Editing an antibody Fv against a Chloroflexota HEAT repeat domain-containing protein

Target sequence: MMTDNVNKLEYLLKQLNHVITSMRYSAARALGEYGDPAAIEPLLQTLKNDPVPAVRDAARIALLELGVDPTFAD

Starting Fv, with each chain numbered sequentially: VH: QVQLQQPGAELVKPGASVKLSCKASGYDVTYTLTNWVKQRPGQGLEWIGNIFYRTGKTHYNEKFKNKATLTVDTSSSTAYMQLSSLTSDDSAVYYCANRPNSGLYWGQGTLVTVSA VL: DIVMTQAAPSVPVTPGESVSISCRSSKSLLLSFGFTLLYWFLQRPGQSPQLLIYRVSNRASGVPDRFSGSGSGTAFTLRISRVEAEDVGVYYCLQSSSAVRTFGAGTKLELK

Co-folded model of the target and the binder:
Amino acid sequence: MMTDNVNKLEYLLKQLNHVITSMRYSAARALGEYGDPAAIEPLLQTLKNDPVPAVRDAARIALLELGVDPTFAD
Amino acid sequence: QVQLQQPGAELVKPGASVKLSCKASGYDVTYTLTNWVKQRPGQGLEWIGNIFYRTGKTHYNEKFKNKATLTVDTSSSTAYMQLSSLTSDDSAVYYCANRPNSGLYWGQGTLVTVSA
Amino acid sequence: DIVMTQAAPSVPVTPGESVSISCRSSKSLLLSFGFTLLYWFLQRPGQSPQLLIYRVSNRASGVPDRFSGSGSGTAFTLRISRVEAEDVGVYYCLQSSSAVRTFGAGTKLELK
């Protein structure tokens, strides 16, 4: 039986692709707080490709919380 | 003008601790990481860890997890690294590095010498 | 931890030659959404390191176009065309694709 932490991570990762902007924003921030490095790759995708600047900024902050500095993307 | 200021040198005794500083100026530190890097004389670069100013969240190389402690003081725009239980293997130059908006800025390094 | 291997500890070079410096990782650095967080730094004698290349192939601001990076997965190359005297120093690769960053041991570029 997988732990509740595995279920929470998978849930948040799915919410990064939610159709509702506020759900993607909240998921990005929660992934940073959760602290699992499995979120790094999905958050980099959100940072590069999400249409909403606020969601991209949430992904940037989450990556910083995970110890990754994505700012070389320019 | 973006700068990371580090003291030039620290002379310390074996078994003691030292707290190295890295003072940032010319930008807002809040949403930045400070990385710390060790370089022994004539040797390569080793990543020690980093710290996010806004939250104080740290990530360490396992090799340094019981040697280095990273902290920040956002109000003074200063990052710190404390090195504990110093031995001759800790004699090295220690760099801080940070990226505010564009570019990557390094301090000039602090030479730590552990000598009886 | 991901081990970064730079097989050549030094490379002698005559000014005007082109050289390649290799870096290999113990694990693939390819992320499924097109990111590979692989960096190259130069440390000139007596100086702090400086960033040359980020994300495999992107030159940092102010870096001449004779520096180029390539590679994917576990194998990466820094190429320096028409080496100049100012290019001497030690070149390091760095991976940042995991929570722990690791440097290669460095490759010293020396004039001969």

All structures were computed, and the effect of each edit was inferred from those predictions rather than measured.

Round 1. In terms of predicted binding, heavy-chain F52D/light-chain L31E was a long step back from the starting design, which remained the incumbent. Phe52 had rested against target Leu64 and Glu65, and Leu31 against target Glu41 and Leu44. The variant could not be placed reliably, probably because both edits traded a hydrophobic contact for a carboxylate beside a target glutamate.

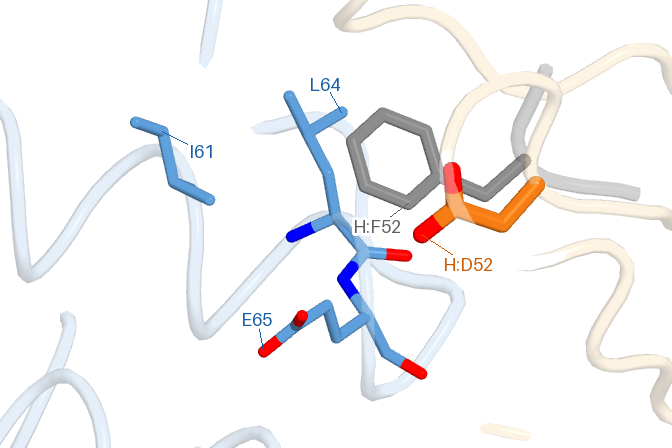
Heavy-chain F52D overlaid on the earlier pose near target Ile61, Leu64 and Glu65, with the old side chain gray, the new one orange and target residues blue. Here and below, any dashes link polar atoms that lie close in one sampled model; the description keeps to bonds found in a majority of the models.

Round 2. Binding-wise, heavy-chain R99N/light-chain S32G was predicted to be essentially unchanged, and was not kept. Asn99 still met target Asp69 and Thr71 but fell short of Phe72. Gly32 lost the serine's side-chain hydrogen bond to target Glu41 while keeping the backbone one. Neither original side chain seemed essential.

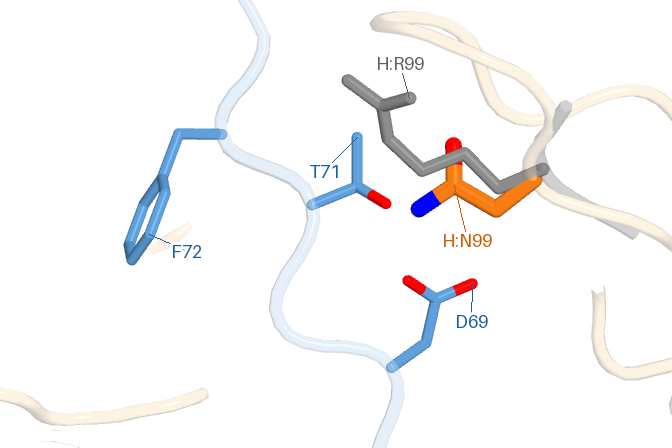
Heavy-chain R99N with target Asp69, Thr71 and Phe72.

Round 3. With heavy-chain F52I/light-chain S32V/F35W, predicted affinity fell far below the incumbent's, and no dependable pose emerged. Isoleucine kept position 52 hydrophobic but lacked the flat ring, valine removed the hydroxyl that bonded to target Glu41, and tryptophan added bulk where Phe35 had met target Leu44 and Lys48. Their effects could not be separated.

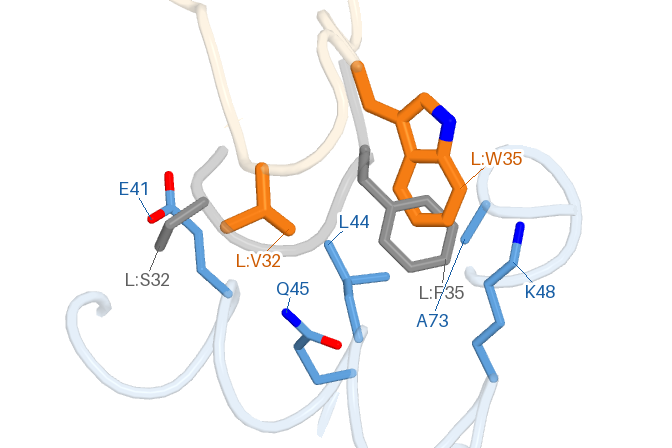
Light-chain F35W/S32V with target Glu41, Leu44, Gln45, Lys48 and Ala73.

Round 4. The modelled effect of heavy-chain F52G/light-chain L31H/S32K on binding was severely detrimental. The pose was again uncertain. Lysine might have suited target Glu41, but histidine made the neighboring leucine site more polar, and glycine left nothing to cover target Leu64. Every large loss so far had involved removing heavy-chain Phe52.

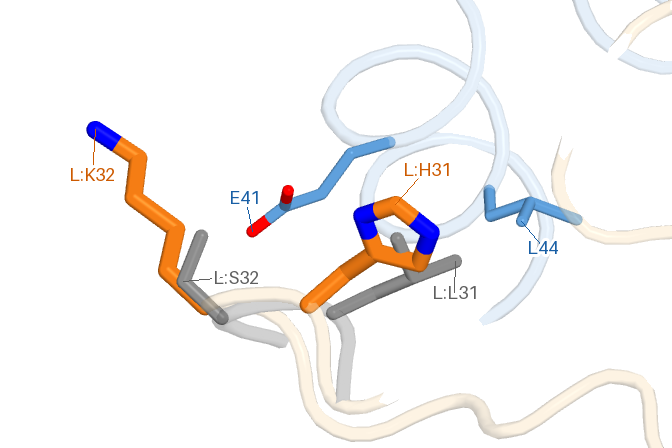
Light-chain L31H/S32K overlaid on the earlier pose near target Glu41 and Leu44.

Round 5. For predicted binding, heavy-chain T55I/N101D/light-chain F35Y was an improvement and became the incumbent. Tyr35 gave up target Leu44, kept Lys48 and reached Ala73, hydrogen-bonding to its backbone. That new polar anchor was a plausible source of the gain, though it was not isolated. Ile55 only grazed target Glu65, Asp101 stayed marginal at target Thr71, and heavy-chain Lys57 lost its bond to the target Gly32 backbone.

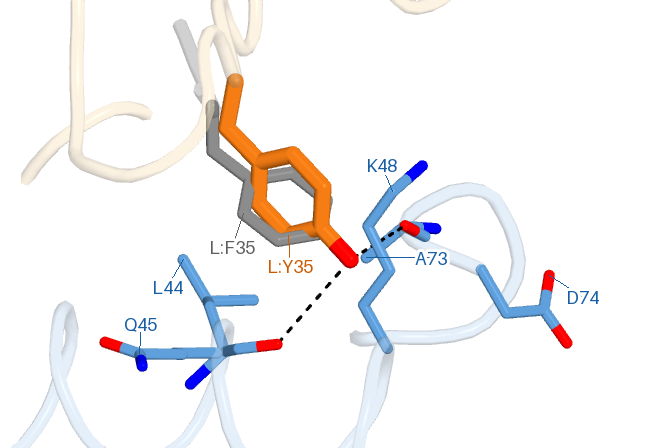
Light-chain F35Y with target Leu44, Gln45, Lys48, Ala73 and Asp74.

Round 6. The heavy-chain L33W/N50G/F52I variant was badly impaired in predicted binding. Leu33 had fitted against target Leu64, Gly67, Val68 and Asp69, whereas tryptophan retained only Leu64. Gly50 lost the hydrogen bond to the target Gly67 backbone, Ile52 lost target Glu65, and heavy-chain His59 came away from target Leu66 and Gly67. Small gains by the light chain did not compensate, suggesting that this loop needed a close fit.

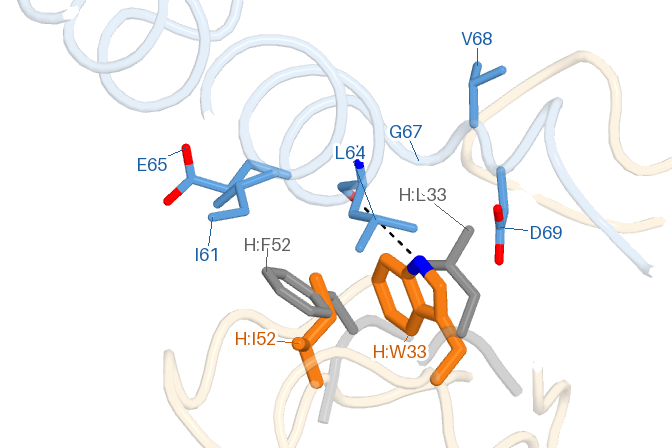
Heavy-chain L33W/F52I with target Ile61, Leu64, Glu65, Gly67, Val68 and Asp69.

Round 7. Heavy-chain H59R/D101E/light-chain Y54L sharply decreased computed affinity. Arg59 kept the backbone bond to target Leu66 and added one to Gly35, but no longer lay against Gly67. Glu101 had no consistent partner, while Leu54 settled against target Phe72. Heavy-chain Lys57 and Arg99 even gained hydrogen bonds, so the contacts did not explain a loss this large.

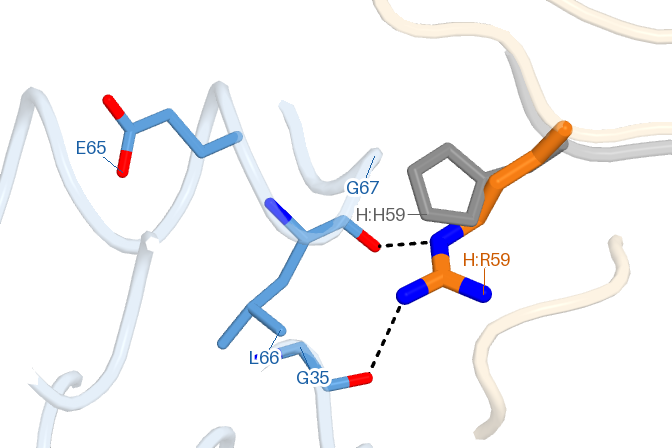
Heavy-chain H59R with target Gly35, Glu65, Leu66 and Gly67.

Round 8. The predicted effect of heavy-chain H59M/R99D/light-chain R55M on binding was strongly unfavorable, with no credible pose. Methionine could not reproduce the hydrogen bonds from His59 to the target Leu66 backbone or from Arg55 to the target Phe72 backbone. Asp99 also brought negative charge toward target Asp69. Any of these could have contributed.

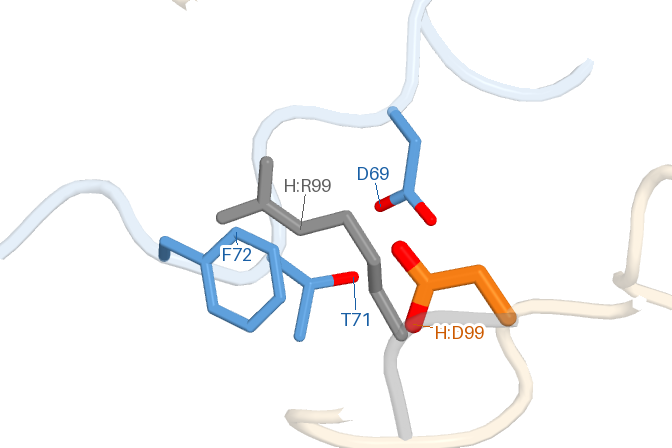
Heavy-chain R99D with target Asp69, Thr71 and Phe72.

Round 9. In modelled binding, heavy-chain Y31E/I55T was neither a gain nor a loss, and the incumbent stayed. Glu31 kept the tyrosine's contact with target Ile61 and added a salt bridge to Arg60. Thr55 returned to target Glu65, and heavy-chain Lys57 bonded to the backbone of target Gly32 and Glu33. These polar gains may have been offset by desolvation or by losing the ring.

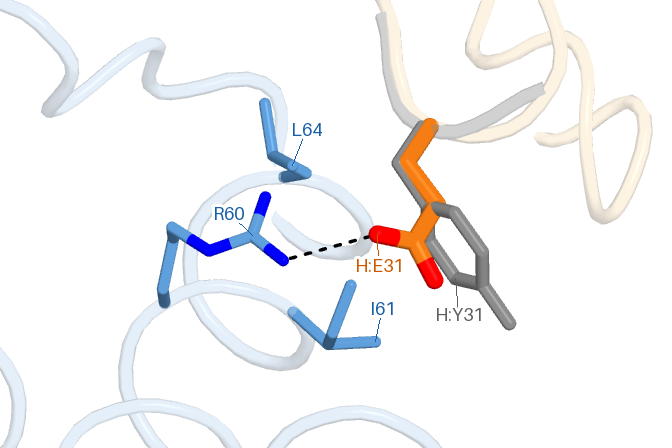
Heavy-chain Y31E with target Arg60, Ile61 and Leu64.

Round 10. Predicted binding of heavy-chain R54F/light-chain F33G/V56A was greatly impaired, and its placement was unreliable. Replacing Arg54 should have relieved repulsion from target Arg29, and Val56 had no regular target contact. Glycine, however, removed the ring that had leaned on target Gln45 and may have loosened CDR-L1, making it a reasonable but unproven suspect.

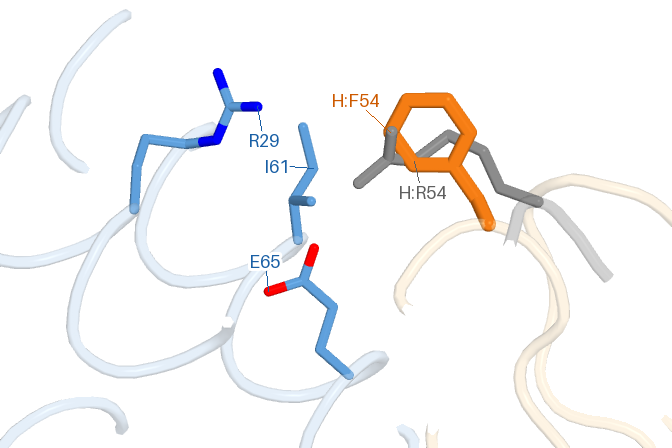
Heavy-chain R54F overlaid on the earlier pose near target Arg29, Ile61 and Glu65.

Round 11. With heavy-chain R99S/light-chain V56A, predicted affinity increased, giving a new incumbent. Arg99 had stretched across target Asp69, Thr71 and Phe72, whereas Ser99 hydrogen-bonded to Thr71 through its own backbone. The smaller residue perhaps let CDR-H3 approach more closely. Ala56, like the valine, stayed off the target, although an indirect contribution remained possible.

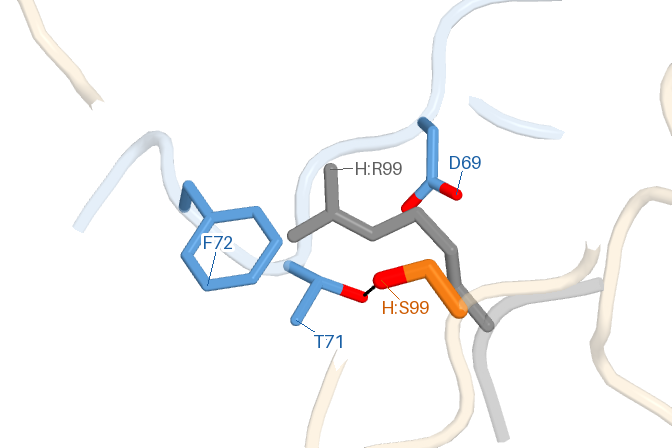
Heavy-chain R99S with target Asp69, Thr71 and Phe72.

Round 12. The computed effect of heavy-chain F52V/light-chain R55L/A99I on binding was very detrimental, leaving no trustworthy pose. Valine removed the ring over target Leu64 and Glu65, and leucine could not donate Arg55's hydrogen bond to the target Phe72 backbone. Isoleucine enlarged a residue that had only brushed target Ile40 and Leu66 to Val68. Phe52 and Arg55 had each been replaced in earlier large losses.

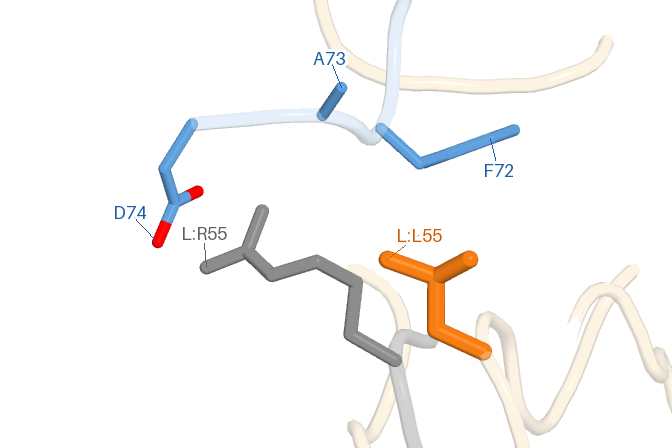
Light-chain R55L with target Phe72, Ala73 and Asp74.

Round 13. In terms of predicted binding, heavy-chain I55T/G103S/light-chain Y35W improved on the incumbent and replaced it. Trp35 surrendered the tyrosine's bonds to the backbone of target Ala73 and Asp74 but spanned Leu44, Lys48 and Ala73, so broader packing may have outweighed them. Thr55 barely reached target Glu65 and Ser103 had no stable partner, while heavy-chain Lys57 regained target Gly32 and Glu65. Tryptophan therefore seemed an unlikely culprit for round 3.

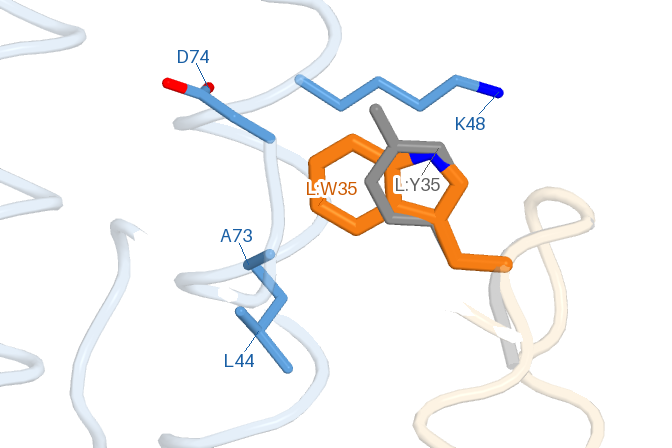
Light-chain Y35W with target Leu44, Lys48, Ala73 and Asp74.

Round 14. Binding-wise, light-chain Y39F/Y54A/R101K was modelled as about level, and was not carried forward. Phe39 still lay against target Phe72, and Lys101 preserved the hydrogen bond to the target Gly67 backbone. Tyr54 had only skimmed target Phe72 and Asp74, which may explain why alanine sufficed.

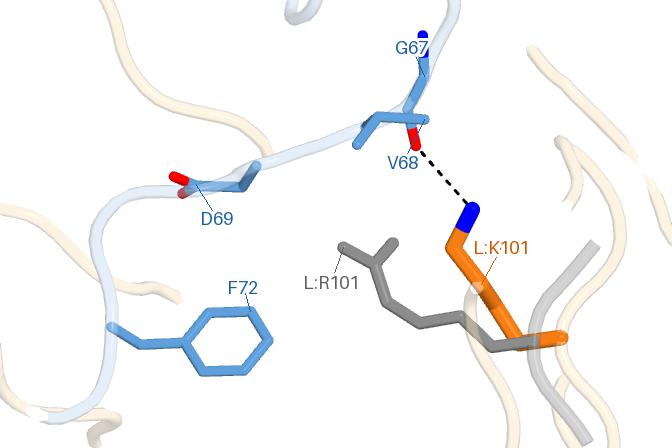
Light-chain R101K with target Gly67, Val68, Asp69 and Phe72.

Round 15. Light-chain F33S/Y54R/A99I decreased predicted affinity relative to the incumbent. Phe33 had by now spread across target Glu41, Leu44, Gln45 and Lys48; serine kept only Leu44 and the backbone-mediated bond to Lys48. Arg54 bonded to the target Asp74 backbone and Ile99 met target Pro37 and Ile40, but these additions apparently did not repay the lost aromatic surface.

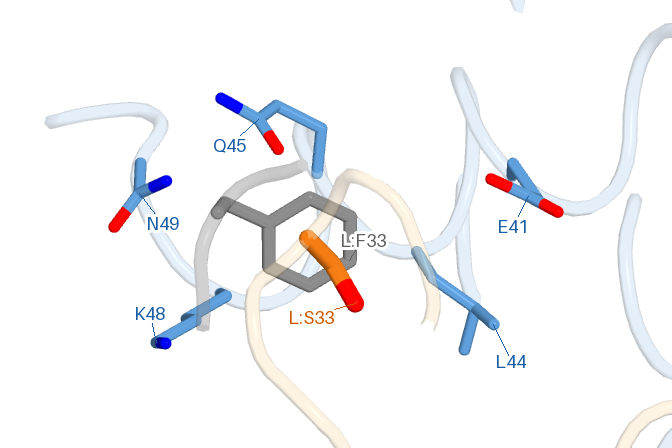
Light-chain F33S with target Glu41, Leu44, Gln45, Lys48 and Asn49.

Round 16. The expected effect of light-chain S32L/S97V on binding was detrimental. Leu32 lost both the side-chain and backbone bonds to target Glu41, and neighboring Phe33 slipped off target Glu41 and Leu44. Val97 only grazed target Ile40 and Val68. Since glycine had been tolerated at position 32, bulk disturbing the loop seemed a likelier cause than the missing hydroxyl.

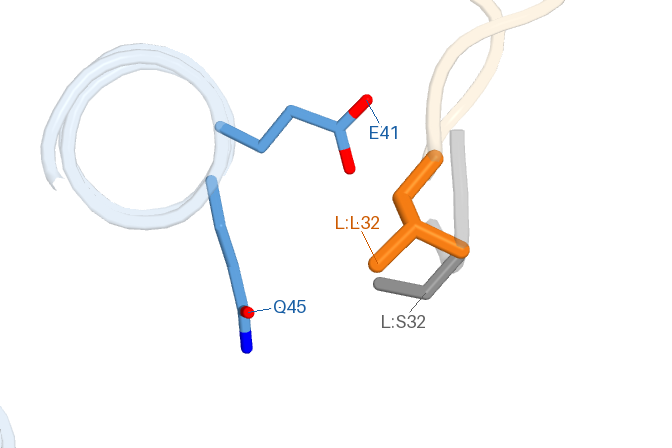
Light-chain S32L with target Glu41 and Gln45.

The best design was that of round 13, with a confidently modelled interface and predicted binding far better than at the start. It carried heavy-chain R99S/N101D/G103S and light-chain F35W/V56A, with heavy-chain position 55 back to threonine.

Final sequence: VH: QVQLQQPGAELVKPGASVKLSCKASGYDVTYTLTNWVKQRPGQGLEWIGNIFYRTGKTHYNEKFKNKATLTVDTSSSTAYMQLSSLTSDDSAVYYCANSPDSSLYWGQGTLVTVSA VL: DIVMTQAAPSVPVTPGESVSISCRSSKSLLLSFGWTLLYWFLQRPGQSPQLLIYRASNRASGVPDRFSGSGSGTAFTLRISRVEAEDVGVYYCLQSSSAVRTFGAGTKLELK

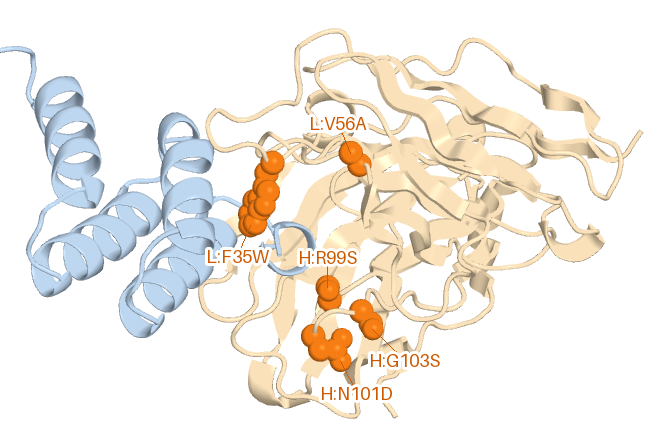
The final complex, with the target pale blue, the binder pale orange and side chains differing from the start as orange spheres.

Overall, the predictions favored hydrophobic cover for the target's helices and hydrogen-bond donors for its exposed backbone. Heavy-chain Phe52 and Leu33 covered the region around target Leu64. Heavy-chain Asn50 and His59, with arginine or lysine at light-chain 101, bonded to the backbone of target Leu66 and Gly67. Light-chain Arg55 held the backbone of target Phe72, beside an aromatic ring at light-chain 39, and a small serine at heavy-chain 99 suited target Thr71. The target's Glu41 to Lys48 helix favored a small residue at light-chain 32, phenylalanine at 33 and a large aromatic at 35.

The predictions disfavored replacing heavy-chain Phe52 or His59 or light-chain Phe33 or Arg55, enlarging heavy-chain Leu33 or light-chain Ser32, and placing carboxylates against target Glu41, Glu65 or Asp69. Because edits always came in groups, these preferences remained inferences, best supported for Phe52, whose every replacement accompanied a large predicted loss.